# Interface mutations in an antibody Fv modelled against FlgA

An arginine on an exposed β-strand, offering both a positive charge and backbone hydrogen-bonding groups, lay at the heart of the site examined here. The target was FlgA from Enterobacter, a chaperone for formation of the flagellar basal body P-ring. All structures and binding effects described below were computed, and none was measured.

Target sequence (possibly a single domain): MTQVDDVVGMTVKRRIRDRQPITKHQLDMPLLVERGQRVMMVAVQNGVEARTVGEAMKKGRKGETIKVKNQSSGKVVTAVVTERGVVQTVNDSTL

Starting Fv: VH: EVQLQQSGTVLARPGASVKMSCEASGYTFTNYGIHWVKQRPGQGLEWIGAIYLENGRISYIQKFKGKAKLTAVTSTTSVYMELSSLTNEDSAVYYCTLEPLPYGDFYWGQGTLVTVSA VL: EIVLTQSPVTLSVTPGDSVSLSCRASRDIIGNLHWFQQTSHESPRLLIKYASESVSGIPSRFSGSGSGTDFTLSINSVETEDFGMYFCQQVFLSPSTFGGGTKLEIK

Co-folded model of the target and the binder:
């Protein structure tokens, strides 16, 4: 096991997986949201959870980060898929 | 198609406890909450709490913390609410209602009448 | 917790009148407000979801509007089956809360 050139199939396989690789655990998780699906967007503010509706801009499994469009404002925010039809916005996002 | 069947009328004495049930059927939702709502005669609706079935999360309004206890049976679609230390103020109709996430729909049970009297 | 104030407390009207019922939230809830009707001793039924979205099986004479803190349920040409109680509910923050209700009664 000397190197990169080991290779032909392995170099190509590694390049195919170069970008933000999906862990094996993530691949085993079921799809919880689909592209274009209405989702519940959850934000935590001062220890209190707030929720409103949005639209998933790509599919996602539990724990994956996706872009979601807030239905009321039209703003696109980054959120983590947590449950079927539910995402949690990342820290500094408000609804 | 969605049906919530609640348990029957309860007659109870002050200081007792009551446990009532809500059984949901006729749907294909996978992530939903069951909410409980109190209505005293001639009065409005008062939210008690909710249990979310996918993650088991439970939430109560402060007034009902320690008064109401929500549980669910994972092998069925049944949810329970227990009210403890009953007083005349607990005499009411108690509704369960199903909220499928994120749709905004609410499906209501028929209510359980609880009457507390000496 | 979020307080919802409904007004008027009672509204007396004749069938055929058009009416508006108000719900005011103690803080911005965006559009996370539902309207329910309760006639006689029956369970409440959902009329309008998310401030203005229609609900299957609900007559088109019911409509909702508003966002933020001020919300309105409109009934265009009240019918006899419409008399009863109307409640708003916020689903923005946990714990959820209901308004005190508006009684729509026949004049």
């Amino acid at each position: 096991m000397t190197q990169v050139d080991d290779v032909v199939g392995m170099t190509v396989k590694r390049r195919i997986r170069d970008r933000q690789p999906i862990t094996k655990h993530q691949l085993d998780m079921p799809l919880l949201v689909e592209r274009g699906q209405r989702v519940m967007m959850v934000a935590v503010q001062n220890g209190v959870e707030a929720r409103t509706v949005g639209e998933a801009m790509k599919k996602g499994r539990k724990g994956e980060t996706i872009k979601v469009k807030n239905q009321s404002s039209g703003k696109v925010v980054t959120a983590v898929v947590t449950e079927r039809g539910v995402v949690q916005t990342v820290n500094d996002s408000t609804l | 198609e969605v049906q919530l069947q609640q348990s029957g009328t309860v007659l109870a004495r002050p200081g007792a406890s009551v446990k009532m049930s809500c059984e949901a059927s006729g749907y294909t939702f996978t992530n939903y909450g069951i909410h409980w709502v109190k209505q005293r005669p001639g009065q409005g609706l008062e939210w008690i709490g909710a249990i979310y079935l996918e993650n088991g999360r439970i939430s109560y309004i402060q007034k009902f913390k320690g008064k109401a206890k929500l549980t669910a049976v994972t092998s069925t679609t049944s949810v329970y609410m227990e009210l403890s230390s009953l007083t005349n103020e607990d005499s009411a109709v108690y509704y369960c209602t199903l909220e499928p996430l994120p749709y905004g729909d609410f499906y209501w049970g028929q209510g359980t009448l609880v009457t507390v009297s000496a | 917790e979020i307080v919802l104030t409904q007004s008027p407390v009672t509204l007396s009207v004749t069938p055929g009148d058009s009416v508006s019922l108000s719900c005011r939230a103690s803080r911005d809830i965006i559009g996370n407000l539902h309207w329910f009707q309760q006639t006689s001793h029956e369970s409440p039924r959902l009329l309008i979801k998310y401030a203005s979205e229609s609900v299957s099986g609900i007559p088109s004479r019911f409509s909702g509007s508003g966002s933020g803190t001020d919300f309105t349920l409109s009934i265009n040409s009240v019918e006899t089956e419409d008399f009863g109680m109307y409640f708003c509910q916020q689903v923005f923050l946990s714990p959820s809360t209901f308004g005190g209700g508006t009684k729509l009664e026949i004049k």

Heavy- and light-chain positions carry the prefixes H: and L: and are numbered sequentially along each chain. Unprefixed residues belong to FlgA. In the starting model, the central arginine, Arg51, met CDR-H3 through its side chain and the light chain through its backbone, while CDR-H1 and CDR-H2 reached Glu83 and Arg84. Each mutant was built on and compared with the working design, meaning the best design up to that point.

## H: glutamate 99 to tryptophan and L: tyrosine 50 to threonine

Predicted affinity decreased sharply, and no reliable complex was obtained. H:Glu99 in CDR-H3 had formed a salt bridge with Arg51, and L:Tyr50 in CDR-L2 had rested against Val53. Tryptophan cannot supply the charge and threonine has much less reach than tyrosine, so either mutation could have been responsible.

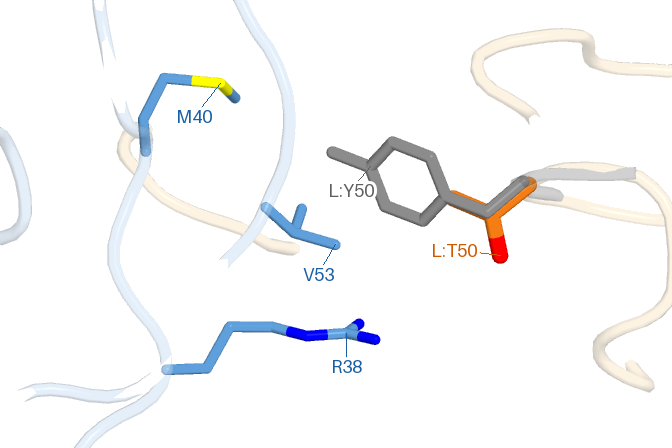
L: tyrosine 50 to threonine on the earlier pose, with the old side chain gray, the new one orange, and target residues Arg38, Met40 and Val53 blue. These views use one predicted model apiece and draw its polar contacts as dashes; the text follows the consensus of the predictions, so the two can differ.

## H: proline 102 to leucine and L: phenylalanine 92 to leucine

This mutant was expected to be a much weaker binder, and its placement was uncertain. H:Pro102 in CDR-H3 had lain against Arg38, Val39 and Met40. L:Phe92 in CDR-L3 had covered Ala50 while pairing its backbone with that of Arg51. Leucine preserved hydrophobicity, suggesting that proline's rigidity or phenylalanine's flat ring mattered.

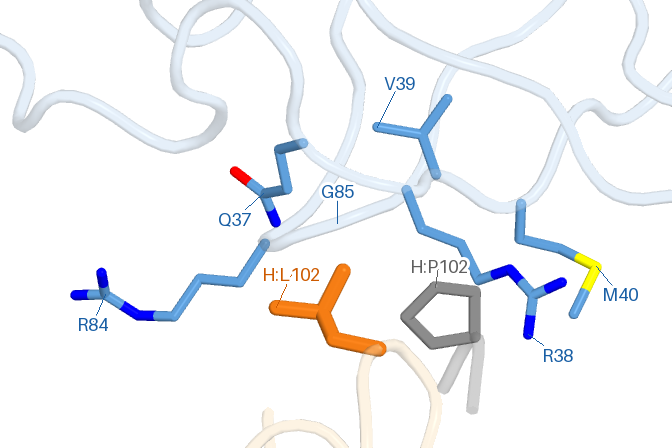
H: proline 102 to leucine on the earlier pose, beside Arg38, Val39 and Met40.

## H: tyrosine 103 to phenylalanine and L: glutamate 53 to tyrosine

A large decrease in predicted affinity followed, with no dependable binding mode. H:Tyr103 in CDR-H3 had only grazed Arg38, whereas L:Glu53 in CDR-L2 had formed a salt bridge with it and a hydrogen bond to Gln71. Losing the carboxylate was a plausible cause, although the missing tyrosine hydroxyl could not be excluded.

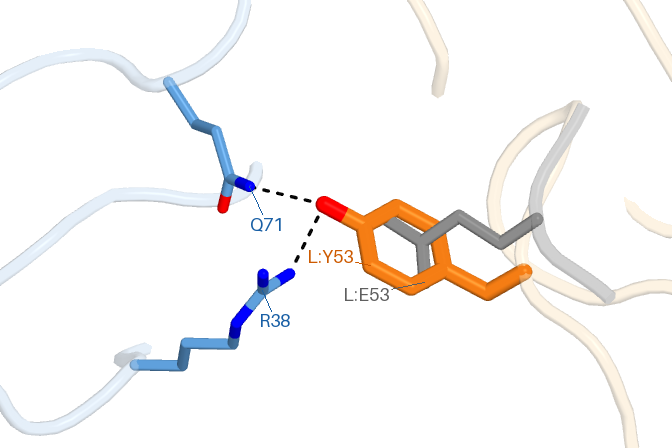
L: glutamate 53 to tyrosine, shown with Arg38 and Gln71.

## H: glutamate 54 to arginine and L: asparagine 32 to tyrosine

The pair was expected to make a far weaker binder and yielded no convincing complex. H:Glu54 in CDR-H2 had hydrogen-bonded to the Arg84 backbone, and L:Asn32 in CDR-L1 to Thr52 and the Arg51 backbone. Arginine cannot replace glutamate as an acceptor, and tyrosine may have been too bulky for the asparagine's position.

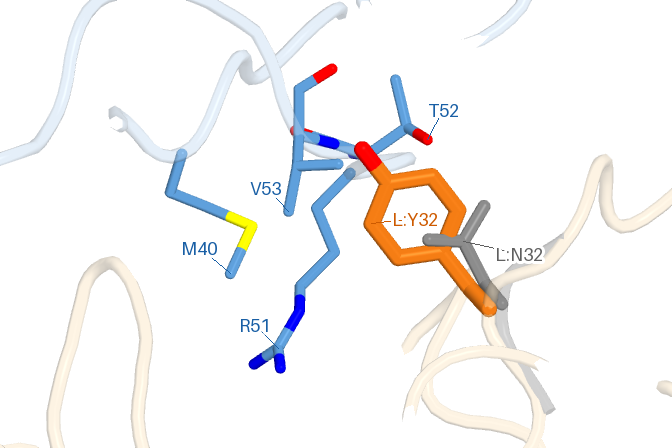
L: asparagine 32 to tyrosine on the earlier pose, near Met40, Arg51, Thr52 and Val53.

## H: proline 102 to histidine and L: isoleucine 30 to asparagine

Predicted affinity fell steeply. The Fv shifted, and H:His102 retained only Met40 from the proline's patch. In CDR-L1, L:Ile30 had packed against Leu95, but the asparagine lay against Arg84. Hydrogen bonds to the Arg84 backbone and from L:Val91 to Arg51 disappeared, suggesting that these more polar residues unsettled the wider interface.

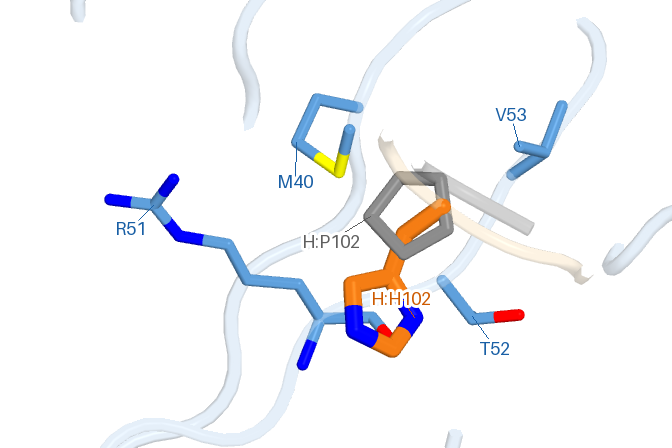
H: proline 102 to histidine near Met40, Arg51, Thr52 and Val53, with the old binder laid onto the new pose.

## H: asparagine 31 to isoleucine and H: proline 102 to methionine

The result was expected to be a much weaker binder, with no well-defined orientation. H:Asn31 in CDR-H1 had hydrogen-bonded to Glu83 and the Arg84 backbone, which an isoleucine side chain cannot do. Flexible methionine may also have been a poor substitute for the compact proline ring against Arg38 to Met40.

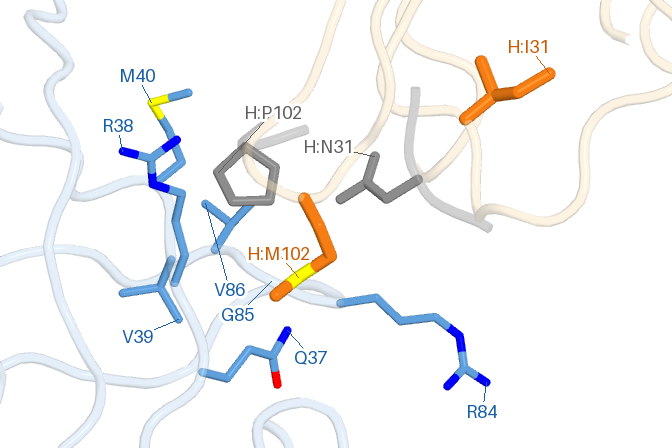
H: proline 102 to methionine and H: asparagine 31 to isoleucine on the earlier pose, with Gln37 to Met40 and Arg84 to Val86.

## H: threonine 30 to aspartate and H: asparagine 55 to serine

Predicted affinity increased, and this mutant became the working design. In CDR-H1, H:Asp30 packed against Arg84, which threonine had merely brushed, and its negative charge may have suited that neighbor. In CDR-H2, H:Ser55 gave up the asparagine's hydrogen bond to Glu83 and barely reached it.

A shift in pose brought H:Tyr52 onto Arg51 and H:Pro102 onto Gly85. It also broke the L:Val91 hydrogen bond and placed H:Arg57 near the like-charged Arg51. The net gain could not be assigned to either mutation alone.

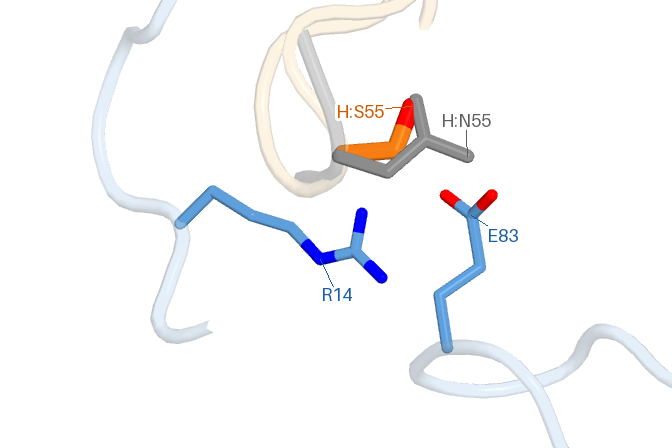
H: asparagine 55 to serine near Arg14 and Glu83, with the old binder laid onto the new pose.

## L: asparagine 32 to methionine and L: serine 94 to proline

Predicted affinity decreased greatly. L:Asn32 had hydrogen-bonded to Thr52, and L:Ser94 in CDR-L3 had paired backbones with Glu49. The Fv adopted a different pose, with methionine against Arg38 and proline against Arg84. Methionine lacks the side-chain amide and proline the backbone NH, so either may have released the light chain from the strand.

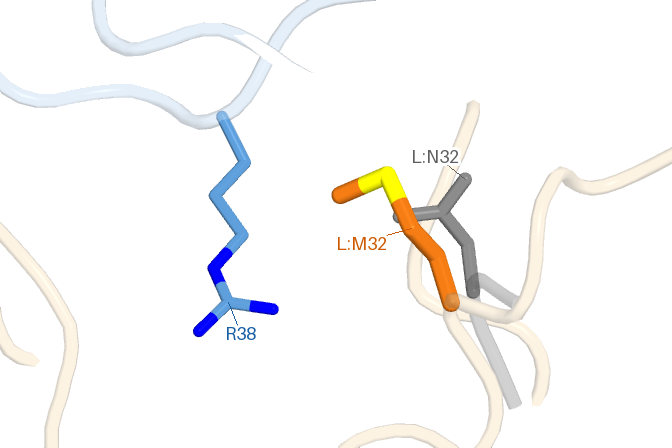
L: asparagine 32 to methionine near Arg38, with the old binder laid onto the new pose.

## H: proline 102 to leucine and L: phenylalanine 92 to leucine, with H:Asp30 and H:Ser55

In this background, too, the leucine pair was expected to be a far weaker binder, and no credible complex emerged. The proline had by then extended its contacts to Gly85, and the phenylalanine to Leu95. The carried-forward mutations did not compensate for replacing these rings.

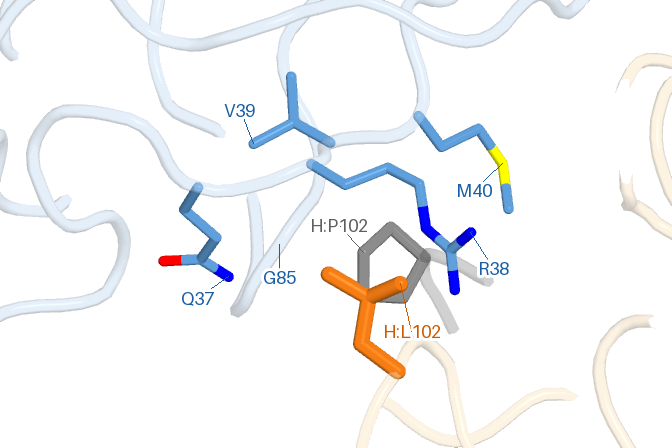
H: proline 102 to leucine, shown with Gln37 to Met40 and Gly85.

## H: serine 55 to aspartate and H: leucine 101 to isoleucine

These mutations caused a large drop in predicted affinity. H:Ser55 had sat near Glu83, and H:Leu101 in CDR-H3 had lightly touched Met40, Arg51, Glu83 and Val86. In a different pose, the aspartate formed a salt bridge with Lys59 and the isoleucine met Arg35. Repulsion from Glu83, or β-branching within CDR-H3, may have disfavored the previous arrangement.

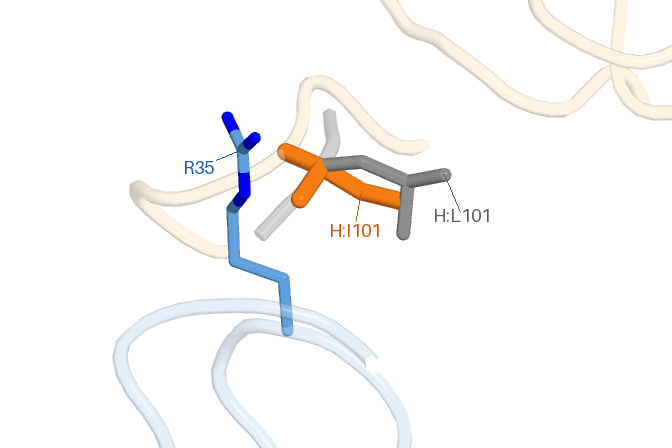
H: leucine 101 to isoleucine near Arg35, with the old binder laid onto the new pose.

## H: isoleucine 51 to leucine and L: tyrosine 50 to glutamate

This mutant was expected to be a weaker binder. Neither residue at H:51 in CDR-H2 made persistent contact with FlgA. L:Glu50 only skimmed Val53, where tyrosine had packed. Together with the threonine mutant, this suggested that the nonpolar valine was better served by an aromatic ring.

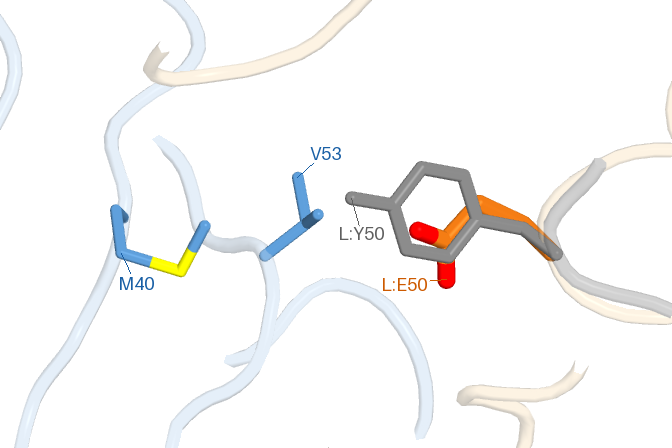
L: tyrosine 50 to glutamate, shown with Met40 and Val53.

## L: glycine 31 to asparagine and L: leucine 93 to tryptophan

The mutant was expected to be a stronger binder and replaced the working design. In CDR-L1, L:Asn31 hydrogen-bonded to Ser72, where glycine had made no lasting contact. In CDR-L3, L:Trp93 spread across Gln45, Val48 and Ala50, whereas leucine had covered only Ala50. Both the added amide and the broad indole plausibly contributed.

As the pose shifted, H:Ser55 gained a hydrogen bond to Glu83, and L:Phe92 packed against Arg51 and Thr52. The salt bridge from L:Glu53 to Arg38 was lost, suggesting that it was dispensable here.

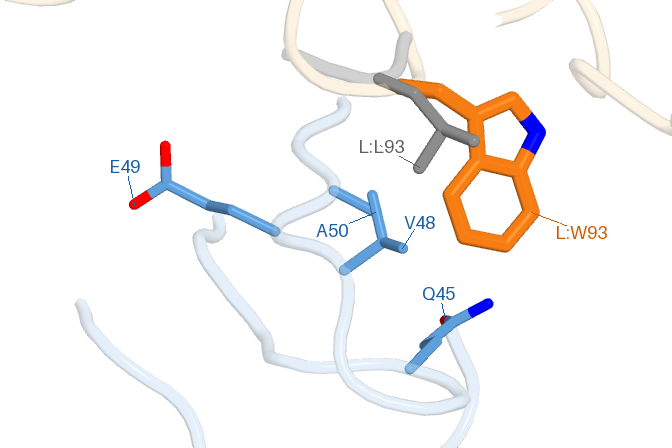
L: leucine 93 to tryptophan, shown with Gln45, Val48, Glu49 and Ala50.

## H: leucine 101 to arginine and H: tyrosine 103 to phenylalanine

Predicted affinity decreased substantially. Replacing a lightly engaged leucine, H:Arg101 formed a salt bridge with Glu83 but approached the positive Arg51. H:Phe103 extended the tyrosine's Arg38 contact to Val39, Met40 and Val53. The pose shifted, restoring the L:Glu53 salt bridge but pulling H:Asp30 and H:Asn31 off Arg84. Repulsion and these lost contacts may have outweighed the gains.

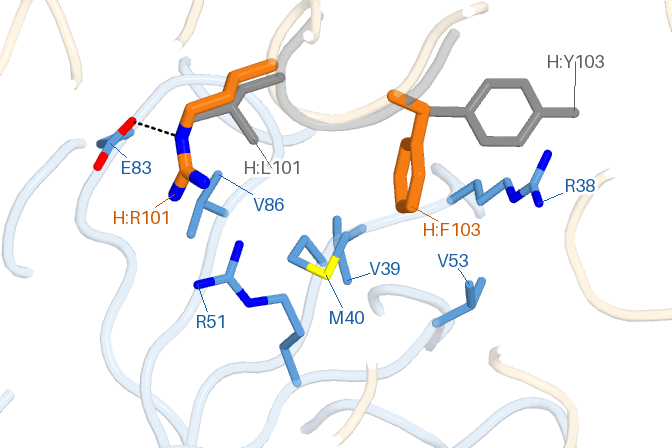
H: tyrosine 103 to phenylalanine and H: leucine 101 to arginine near Arg38, Met40, Arg51 and Glu83, with the old binder laid onto the new pose.

## H: proline 102 to leucine and L: phenylalanine 92 to leucine, with L:Asn31 and L:Trp93

Once more, predicted affinity dropped sharply and the complex could not be reliably placed. H:Pro102 had kept its patch, while L:Phe92 had spanned Ala50, Arg51, Thr52 and Leu95. The neighboring tryptophan did not rescue the pair, whose separate effects remained unresolved.

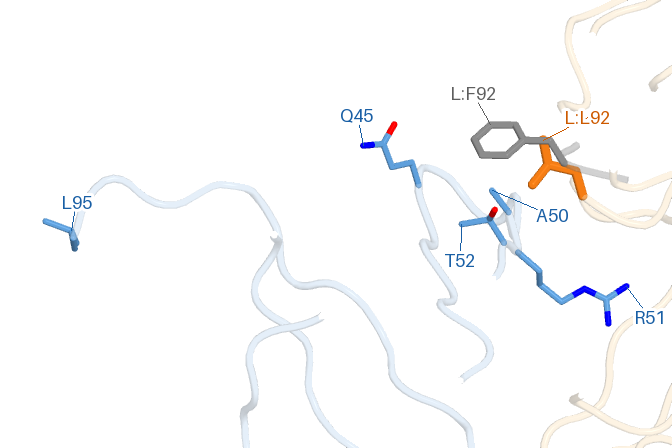
L: phenylalanine 92 to leucine, shown with Gln45, Ala50, Arg51, Thr52 and Leu95.

## H: asparagine 31 to threonine and H: glutamate 54 to methionine

Predicted affinity decreased. H:Thr31 made no sustained contact, forfeiting the asparagine's hydrogen bonds to Glu83 and Arg84. H:Met54 still touched Glu83 but lacked the glutamate's bond to the Arg84 backbone. Packing by H:Ser55 on Glu83 and H:Pro102 on Gly85 also lapsed, suggesting that the polar contacts had steadied this region.

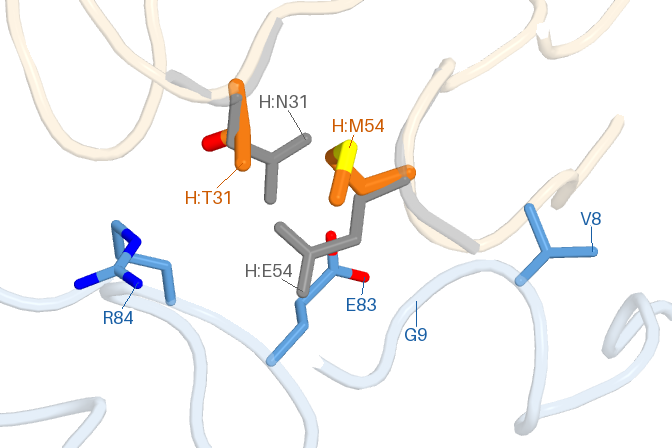
H: glutamate 54 to methionine and H: asparagine 31 to threonine near Glu83 and Arg84, with the old binder laid onto the new pose.

## Final design and site preferences

The best design carried H:Asp30, H:Ser55, L:Asn31 and L:Trp93. Its interface was modelled with confidence, and it was expected to be a stronger binder than the starting Fv.

Final Fv: VH: EVQLQQSGTVLARPGASVKMSCEASGYTFDNYGIHWVKQRPGQGLEWIGAIYLESGRISYIQKFKGKAKLTAVTSTTSVYMELSSLTNEDSAVYYCTLEPLPYGDFYWGQGTLVTVSA VL: EIVLTQSPVTLSVTPGDSVSLSCRASRDIINNLHWFQQTSHESPRLLIKYASESVSGIPSRFSGSGSGTDFTLSINSVETEDFGMYFCQQVFWSPSTFGGGTKLEIK

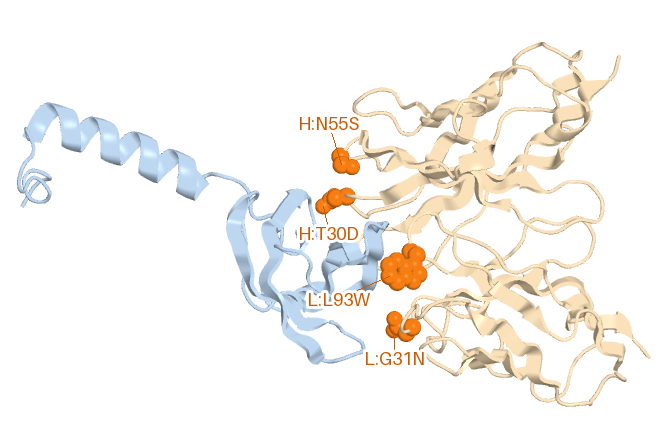
The final complex, with FlgA pale blue, the Fv pale orange, and side chains that differ from the start as orange spheres.

Because mutations came in pairs, individual preferences remained inferences. Along the central strand, the predictions favored an acid at H:99 facing Arg51, backbone pairing through L:Phe92 and L:Ser94, and a small amide at L:32 for Thr52. They favored aromatic rings at L:50, L:92 and L:93 over Val53, Ala50 and Val48, and proline at H:102 against Arg38 to Met40. Around Glu83 and Arg84, they favored the polar set H:Asp30, H:Asn31, H:Glu54 and H:Ser55, while L:Asn31 supplied a partner for Ser72.

The predictions argued against replacing those rings, exchanging hydrogen-bonding residues for nonpolar ones, or placing proline at L:94. Added positive charge at H:101 near Arg51 and negative charge at H:55 near Glu83 also appeared unfavorable, even when a new salt bridge formed.